Fitting a minibinder to a PTS EIIA protein

How can a small helical protein cover a greasy patch while also satisfying the polar groups around it? This site mixes methionine, leucine and phenylalanine side chains with hydrogen-bonding groups and acidic glutamates. Burying hydrocarbon is generally favorable, but a polar group taken out of water needs a new partner.

The target is a PTS EIIA type-4 domain-containing protein from Dolosigranulum pigrum: MLGILVTGHGKFSEGLLHSLEMIAGKKNNVKNVIFEENMNLEVYTETINQSIKYFQETYDGVVVLTDLKGGTPFNVSLMESQSLSHVEVLAGANLPMLIEGTMKSEFYDSVEKLAKELVITGKTGVERGVIDSKDDETVIEEDGI

The starting design is an 81-residue minibinder: DEDDKEDVEDAYSAVYKIVPKLGKDGLSIEELKELIEYLKKILKASEFNVIDKEFIQFIKLVIKRLERKIEEIEKKEEKKQ

Co-folded model of the target and the binder:
């Protein structure tokens, strides 16, 4: 069983976690850490370190979901992970990644496997809302059976 | 300008190559000092380039972590005496 840590600028992690809880209920293995503009960087770094260590002690590891590659949440999480095992840090997180990650975290024991799959989930979860026309529908149906 | 963009990309790449070394055991004090000096050169160059303020703060944090590793090595050497 793996943990999920969500962290990002402002209310990013709070909003994602709240949405997850509406859809899937509260999950003990999913936590967030908020990064605010006026936050002491050393306090934030220590909170991230302590959160990762908690998951290493309580679960088989943790996937850290962050908002932006190159931002403080990503950089601090990446730095803290270098001396710790069973930690993977992802950037560009969205709600599909959090939902799928939460569901699979109950059955997975490999942080690397989960992280690689969530990268795919995050990319495929971004789509245009395009609806086919009736003219296209008639052409498309000919290959059906 | 294009020179500034290229310098920014080089600085990011260089820092991200150093970050994994923070988890590496067996680096000497001299090796750690060389990494610190290289990061300080990046910081000095950033005074003339457009580098994100968050990234500048991160470089300083990496330097502090490397300095802590030196202190840990020095404390171990002191205890053996």

All structures here are computer models, and all binding outcomes are predicted from them rather than measured.

At the start, the binder's first helix lays Tyr16, Val19 and Leu22 against the target helix spanning Phe74 to Gln82. Its third helix contributes the hydrophobic Phe58 and Leu61 and the charged Glu54, Lys64 and Arg65. Each step alters the best binder so far, called the reference, and is compared with it.

1. Does Phe55Trp make a better or a worse binder? Result: A better binder, by prediction. In the third helix, Phe55 only grazes target Asn75. Tryptophan rests against target Asn75 and Gly70 and hydrogen-bonds to that glycine's backbone. Its larger ring and NH donor probably suit this polar surface better than a plain phenyl ring. Binder Phe58 also gains contact with target Val76, while binder Val19 loses target Leu78. The change is carried forward.

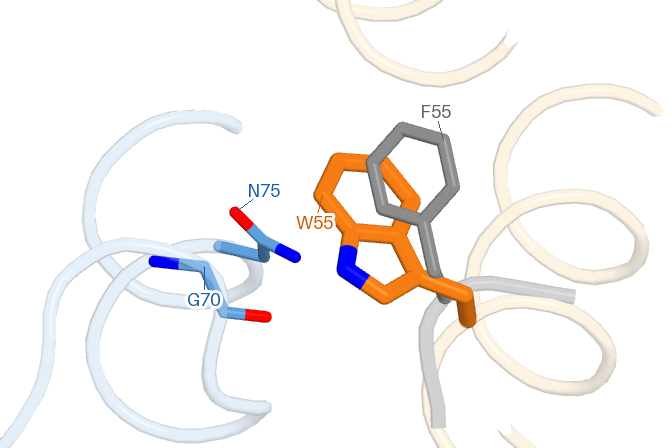
Phe55Trp, with the old side chain in gray, the new one in orange, and target Gly70 and Asn75 in blue. Each close-up shows one of several predicted models, with close polar atoms joined by dashes; a bond that most other predictions lack is treated as absent in the text.

2. Does the Arg65Ile variant bind more tightly or more loosely than the reference? Result: More loosely, the model predicts. Arg65, in the third helix, lies against target Met79 and forms a salt bridge with target Glu80. Isoleucine keeps the methionine contact but cannot pair with the acid. That loss seems to outweigh a new salt bridge between binder Arg68 and target Glu42, and arginine stays.

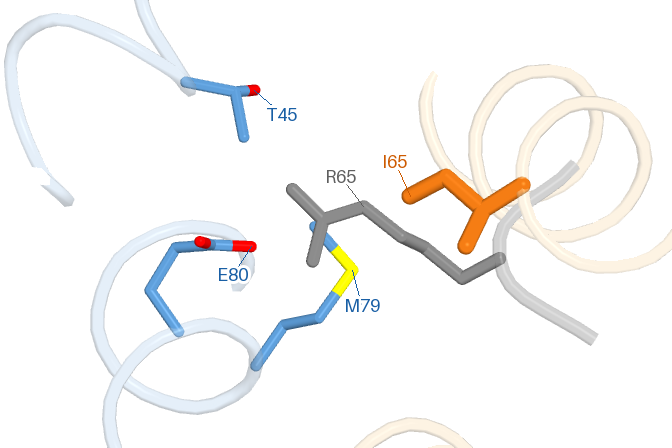
Arg65Ile beside target Thr45, Met79 and Glu80.

3. For binding, is Glu54Trp an improvement or a regression? Result: A predicted regression. From the third helix, Glu54 touches target His9 and hydrogen-bonds to it and to both the side chain and backbone of target Thr72. Tryptophan trades these bonds for contact with target Phe35 and Glu37, and binder Trp55 loses its hold on target Gly70 and Asn75. Bulk appears to be a poor substitute for the polar network, and the change is dropped.

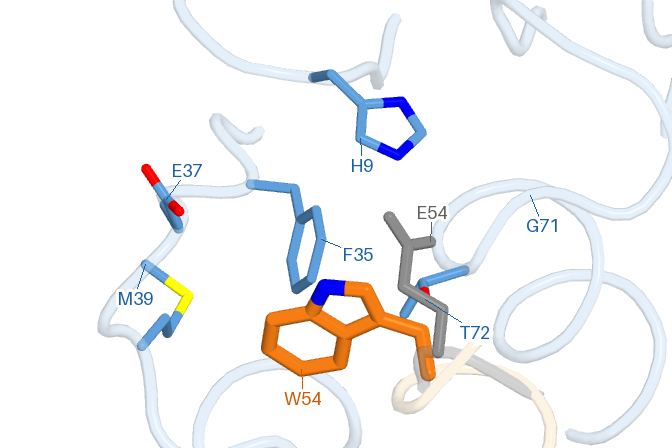
Glu54Trp among target His9, Phe35, Glu37 and Thr72.

4. Is Glu54Met positive, negative or null for affinity? Result: Strongly negative, as computed. Methionine settles against target Phe35 and Leu41 but replaces none of the hydrogen bonds to target His9 and Thr72. Binder Trp55 again parts from target Gly70. Even a flexible side chain fares badly, which suggests that the missing carboxylate is the main trouble. Glu54 remains.

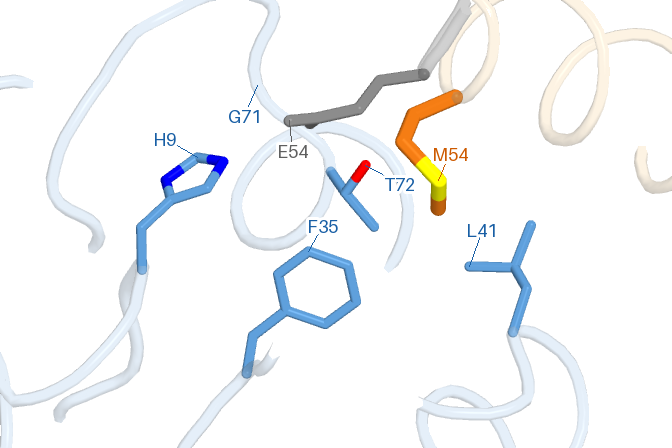
Glu54Met with target His9, Phe35, Leu41 and Thr72.

5. Do Pro20Tyr and Gln57Asp together make a weaker or a stronger partner? Result: Stronger, it appears from the model. Before and after, first-helix position 20 just brushes target Gln82, and third-helix position 57 just brushes target Leu41. Binder Val19 loses its contact with target Gln82, so the contacts do not explain the gain. Removing a proline may steady the first helix, but neither change can be credited alone. Both join Trp55 in the new reference.

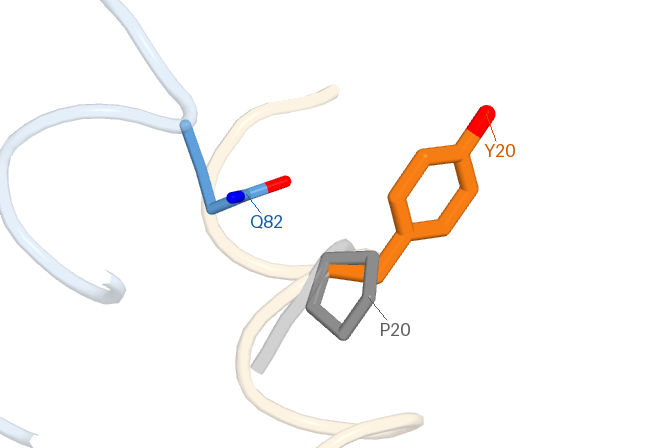
Pro20Tyr next to target Gln82.

6. Is the binder better or worse with Glu54Tyr and Arg65His? Result: Far worse, by prediction. Tyr54 leans on target Phe35 in place of the bonds to target His9 and Thr72, and binder Trp55 loses target Gly70 and Asn75. His65 still touches target Met79 but offers target Glu80 a hydrogen bond where arginine makes a salt bridge. Although binder Tyr20 gains contact with target Gln82, two polar attachments are disturbed, and either could contribute to the decline. Neither change is kept.

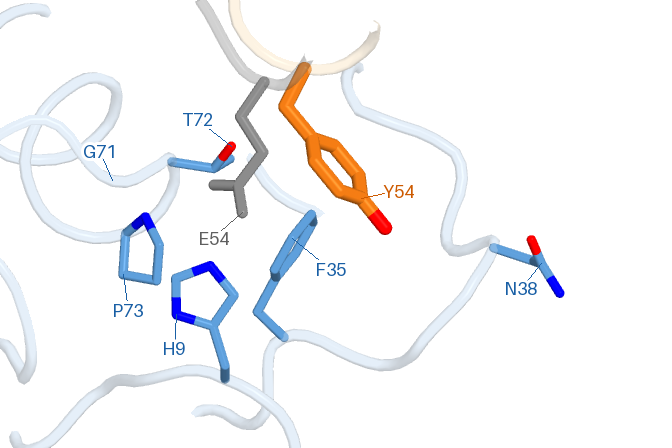
Glu54Tyr near target His9, Phe35, Asn38 and Thr72.

7. With Tyr16Arg and Asp57Glu, is binding tighter or looser than in the reference? Result: Much looser, in the model. Tyr16 lies against target Phe74, Asn75 and Leu78 and hydrogen-bonds to the asparagine, whereas arginine finds no lasting contact. Either acid at binder position 57 hardly reaches target Leu41. The lost ring is therefore the likelier cause, though the pair does not isolate it. Both changes are discarded.

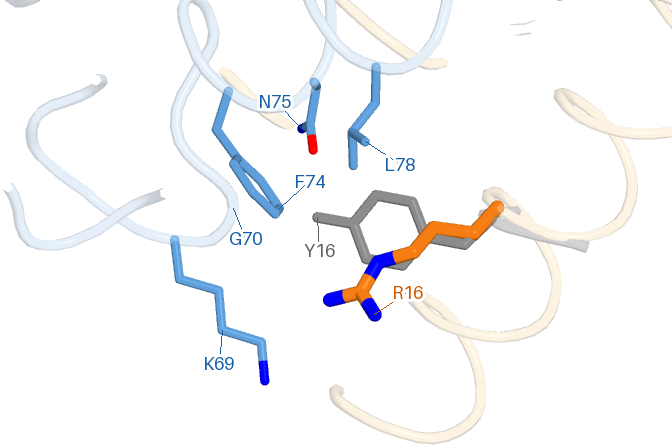
Tyr16Arg facing target Phe74, Asn75 and Leu78.

8. Are Tyr16Glu and Tyr20Asp an improvement or a regression in binding? Result: A large predicted regression. Glu16 keeps none of tyrosine's contacts with target Phe74, Asn75 and Leu78, while binder position 20 remains at the fringe of target Gln82. A carboxylate probably suits that largely hydrophobic patch poorly, although aspartate, a weak helix former, may add its own cost. The reference keeps both tyrosines.

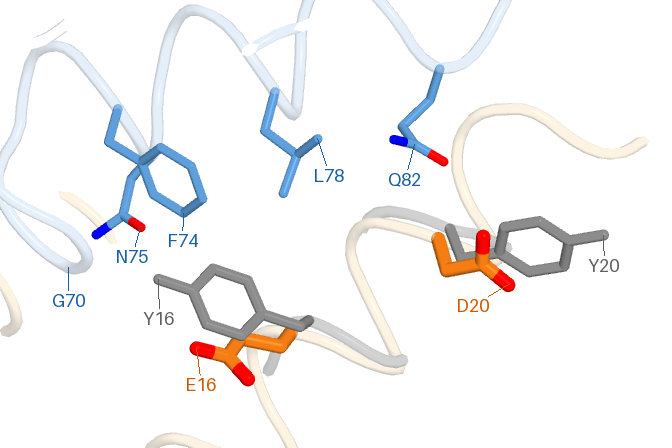
Tyr16Glu and Tyr20Asp with target Phe74, Asn75, Leu78 and Gln82.

9. How does Glu54Tyr alone rate for affinity: positive, negative or null? Result: Strongly negative, the model indicates. The ring meets target Phe35, the hydrogen bonds to target His9 and Thr72 disappear, and binder Trp55 no longer nestles against target Gly70. Binder Leu61 picks up target Thr45, with no sign of rescue. This change is thus enough for a large setback without the Arg65His of step 6, and it is dropped.

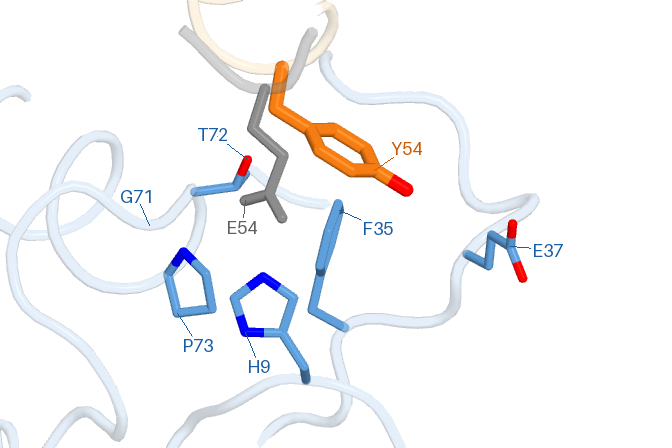
Glu54Tyr beside target His9, Phe35, Glu37 and Thr72.

10. Is the variant with Tyr16Pro and Glu54Gln a weaker or a stronger partner? Result: Far weaker, by prediction. The binder cannot be placed reliably on the target, so its new contacts are unknown. Proline removes the ring that covers target Phe74 and Leu78 and may distort the first helix. Glutamine removes the charge facing target His9 and Thr72. Their shares cannot be separated, and neither goes forward.

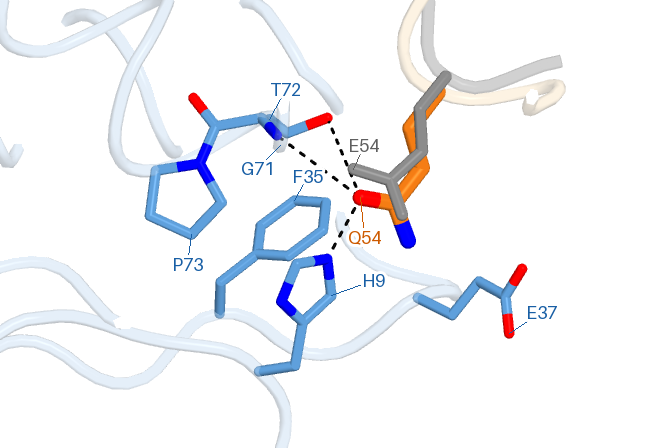
Glu54Gln with target His9, Phe35 and Thr72.

11. Do Glu78Lys and Lys80Asn give a better or a worse binder? Result: Neither; predicted binding stays comparable. Both binder positions lie at the far end of the third helix, without stable target contact before or after, which may be why even a charge reversal is tolerated. Binder Leu61 gains target Thr45 to no evident benefit. The reference is unchanged.

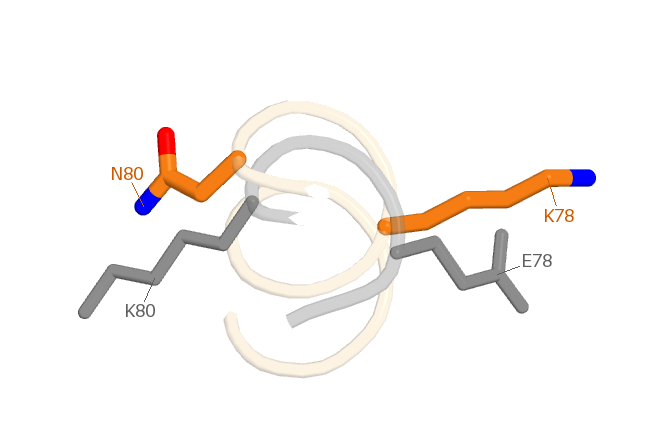
Glu78Lys and Lys80Asn, with no target residue near enough to draw.

12. Does the Gly26Lys variant hold the target more tightly or more loosely? Result: Neither; it is expected to bind about as well. This loop position has no persistent target contact as glycine or lysine. Elsewhere, binder Lys24 touches target Gln82 and hydrogen-bonds to its backbone, and binder Leu61 reaches target Thr45. These additions bring no clear advantage, and the change is not adopted.

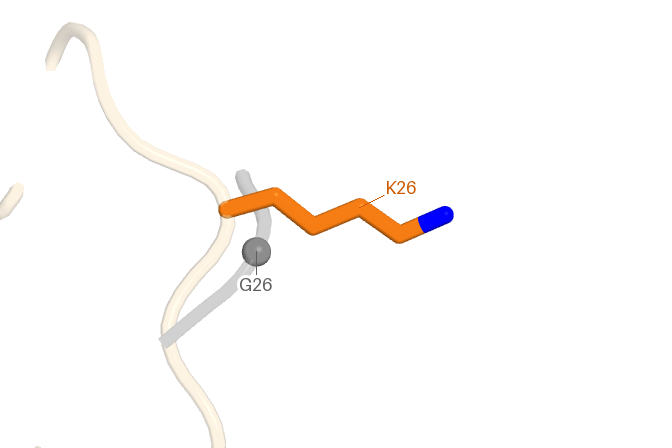
Gly26Lys, with no target residue within drawing range.

13. In binding terms, is Lys24Arg an improvement or a regression? Result: Neither; it is predicted to perform on par. In the reference, loop residue Lys24 has no settled partner, while arginine hydrogen-bonds to target Gln82. A bond at the rim may do little more than repay the cost of displacing water and restraining a long side chain. Lys24 stays.

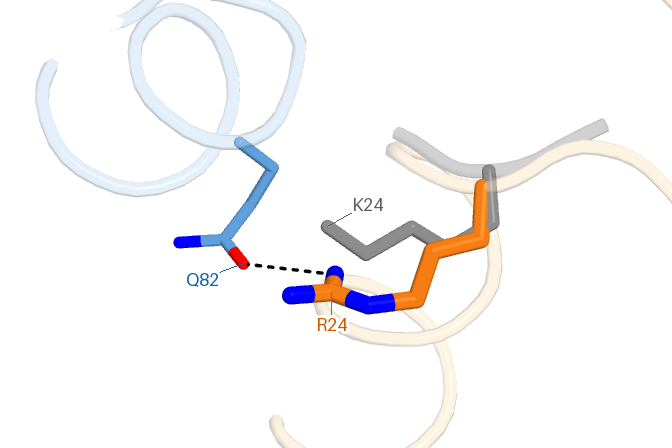
Lys24Arg beside target Gln82.

14. Are Tyr16Ser and Glu54Asn positive, negative or null for affinity? Result: Strongly negative, as computed. No trustworthy bound arrangement emerges. Serine is plausibly too small to cover target Phe74 and Leu78, and asparagine, shorter than glutamate and neutral, may not bridge target His9 and Thr72. These are inferences from the old contacts only, and both changes are rejected.

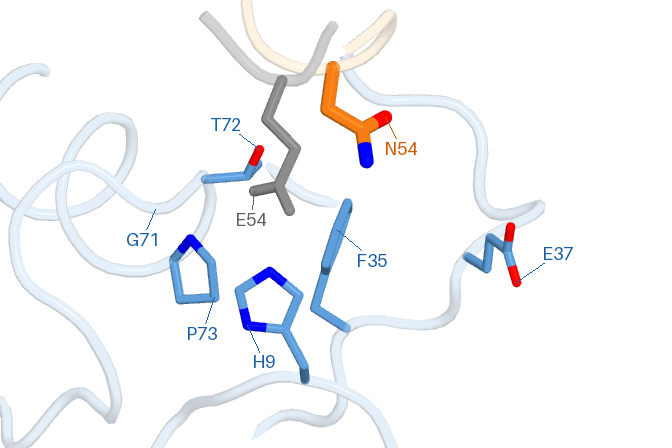
Glu54Asn near target His9, Phe35 and Thr72.

15. Does Lys60Glu make a weaker or a stronger partner? Result: Apparently neither, according to the model. Although this position adjoins binder Leu61 in the third helix, neither lysine nor glutamate engages the target consistently, so its charge seems to matter little. Leu61 again adds target Thr45 without a clear gain. The reference stands.

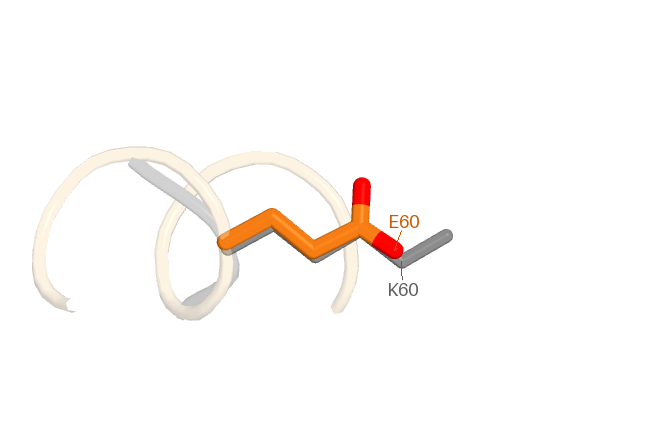
Lys60Glu, with no target residue close enough to show.

16. Does Phe58Trp turn this into a better or a worse binder? Result: A worse binder, by prediction. Phe58, in the third helix, fits against target Asn75, Val76 and Met79. Tryptophan keeps the asparagine and methionine but loses the valine, and binder Trp55 loses contact with target Asn75. The enlargement that helps at position 55 seems to upset an already close fit here. Phe58 is retained.

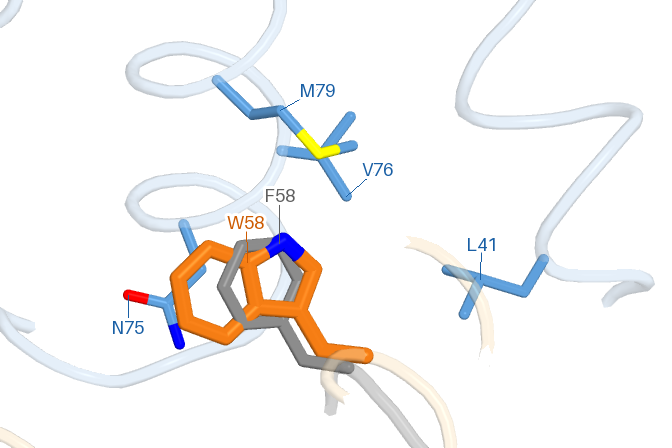
Phe58Trp among target Leu41, Asn75, Val76 and Met79.

17. Does the Gly23Thr variant bind more tightly or more loosely than the reference? Result: More loosely, the model predicts. At the end of the first helix, Gly23 only skims target Gln82 and Ser83, whereas threonine sits against both. The added contact does not explain the decline. A branched side chain may crowd the target or strain the turn out of the helix. Glycine stays.

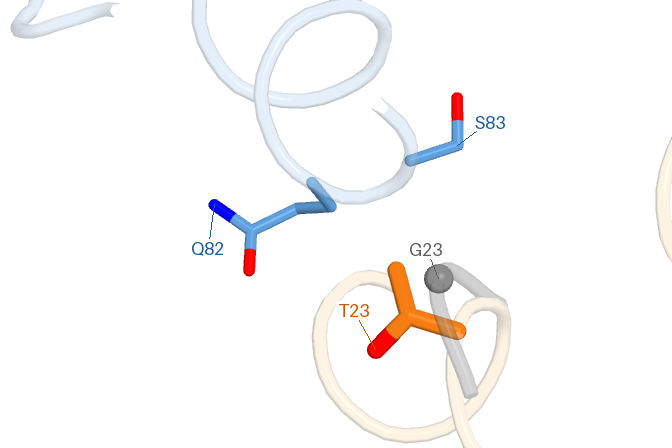
Gly23Thr next to target Gln82 and Ser83.

18. Are Glu54Asp and Phe58Met an improvement or a regression for binding? Result: A large predicted regression. The model finds no dependable placement for this binder. Aspartate keeps the charge but is one carbon shorter, and may fall short of target His9 and Thr72. Methionine lacks the flat ring that meets target Asn75, Val76 and Met79. Either or both could be responsible, and neither is kept.

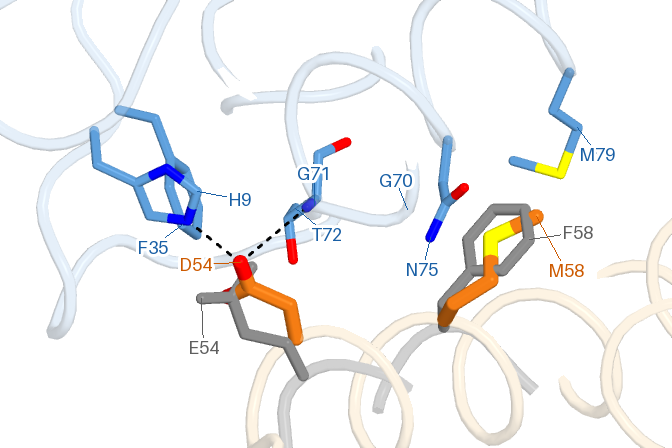
Glu54Asp and Phe58Met with target His9, Thr72, Asn75 and Met79.

The best design overall is the reference from step 5, carrying Pro20Tyr, Phe55Trp and Gln57Asp. It is predicted to bind far better than the starting design, and its interface is modelled with confidence.

Its sequence is: DEDDKEDVEDAYSAVYKIVYKLGKDGLSIEELKELIEYLKKILKASEFNVIDKEWIDFIKLVIKRLERKIEEIEKKEEKKQ

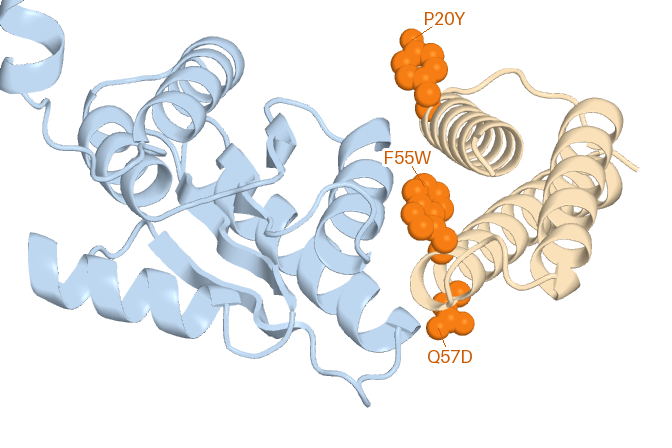
The final complex, with the target in pale blue, the binder in pale orange, and the side chains that differ from the start as orange spheres.

What does this target want from a binder? The predictions favor aromatic side chains around target Asn75, each matched to its place. Binder Tyr16 hydrogen-bonds to that asparagine and covers target Phe74 and Leu78, binder Trp55 bonds to the backbone of target Gly70, and binder Phe58 meets target Val76 and Met79. Binder Val19 and Leu61 add hydrophobic cover around the same methionine.

They also favor glutamate at binder position 54, bonded to target His9 and Thr72, and arginine at 65, paired with target Glu80. Binder Lys64 and Arg68 form salt bridges with target Glu42 in the final model, though neither is tested directly. Binder Tyr20 and Asp57 are supported only as a pair.

The predictions argue against trading the polar contacts of binder Glu54 or Arg65 for hydrophobic ones, enlarging Phe58 to tryptophan, or replacing Gly23 with threonine. Every variant lacking Tyr16 also fares far worse, though always alongside a second change. The changes tried at binder positions 24, 26, 60, 78 and 80 leave predicted binding about the same, even when new contacts appear.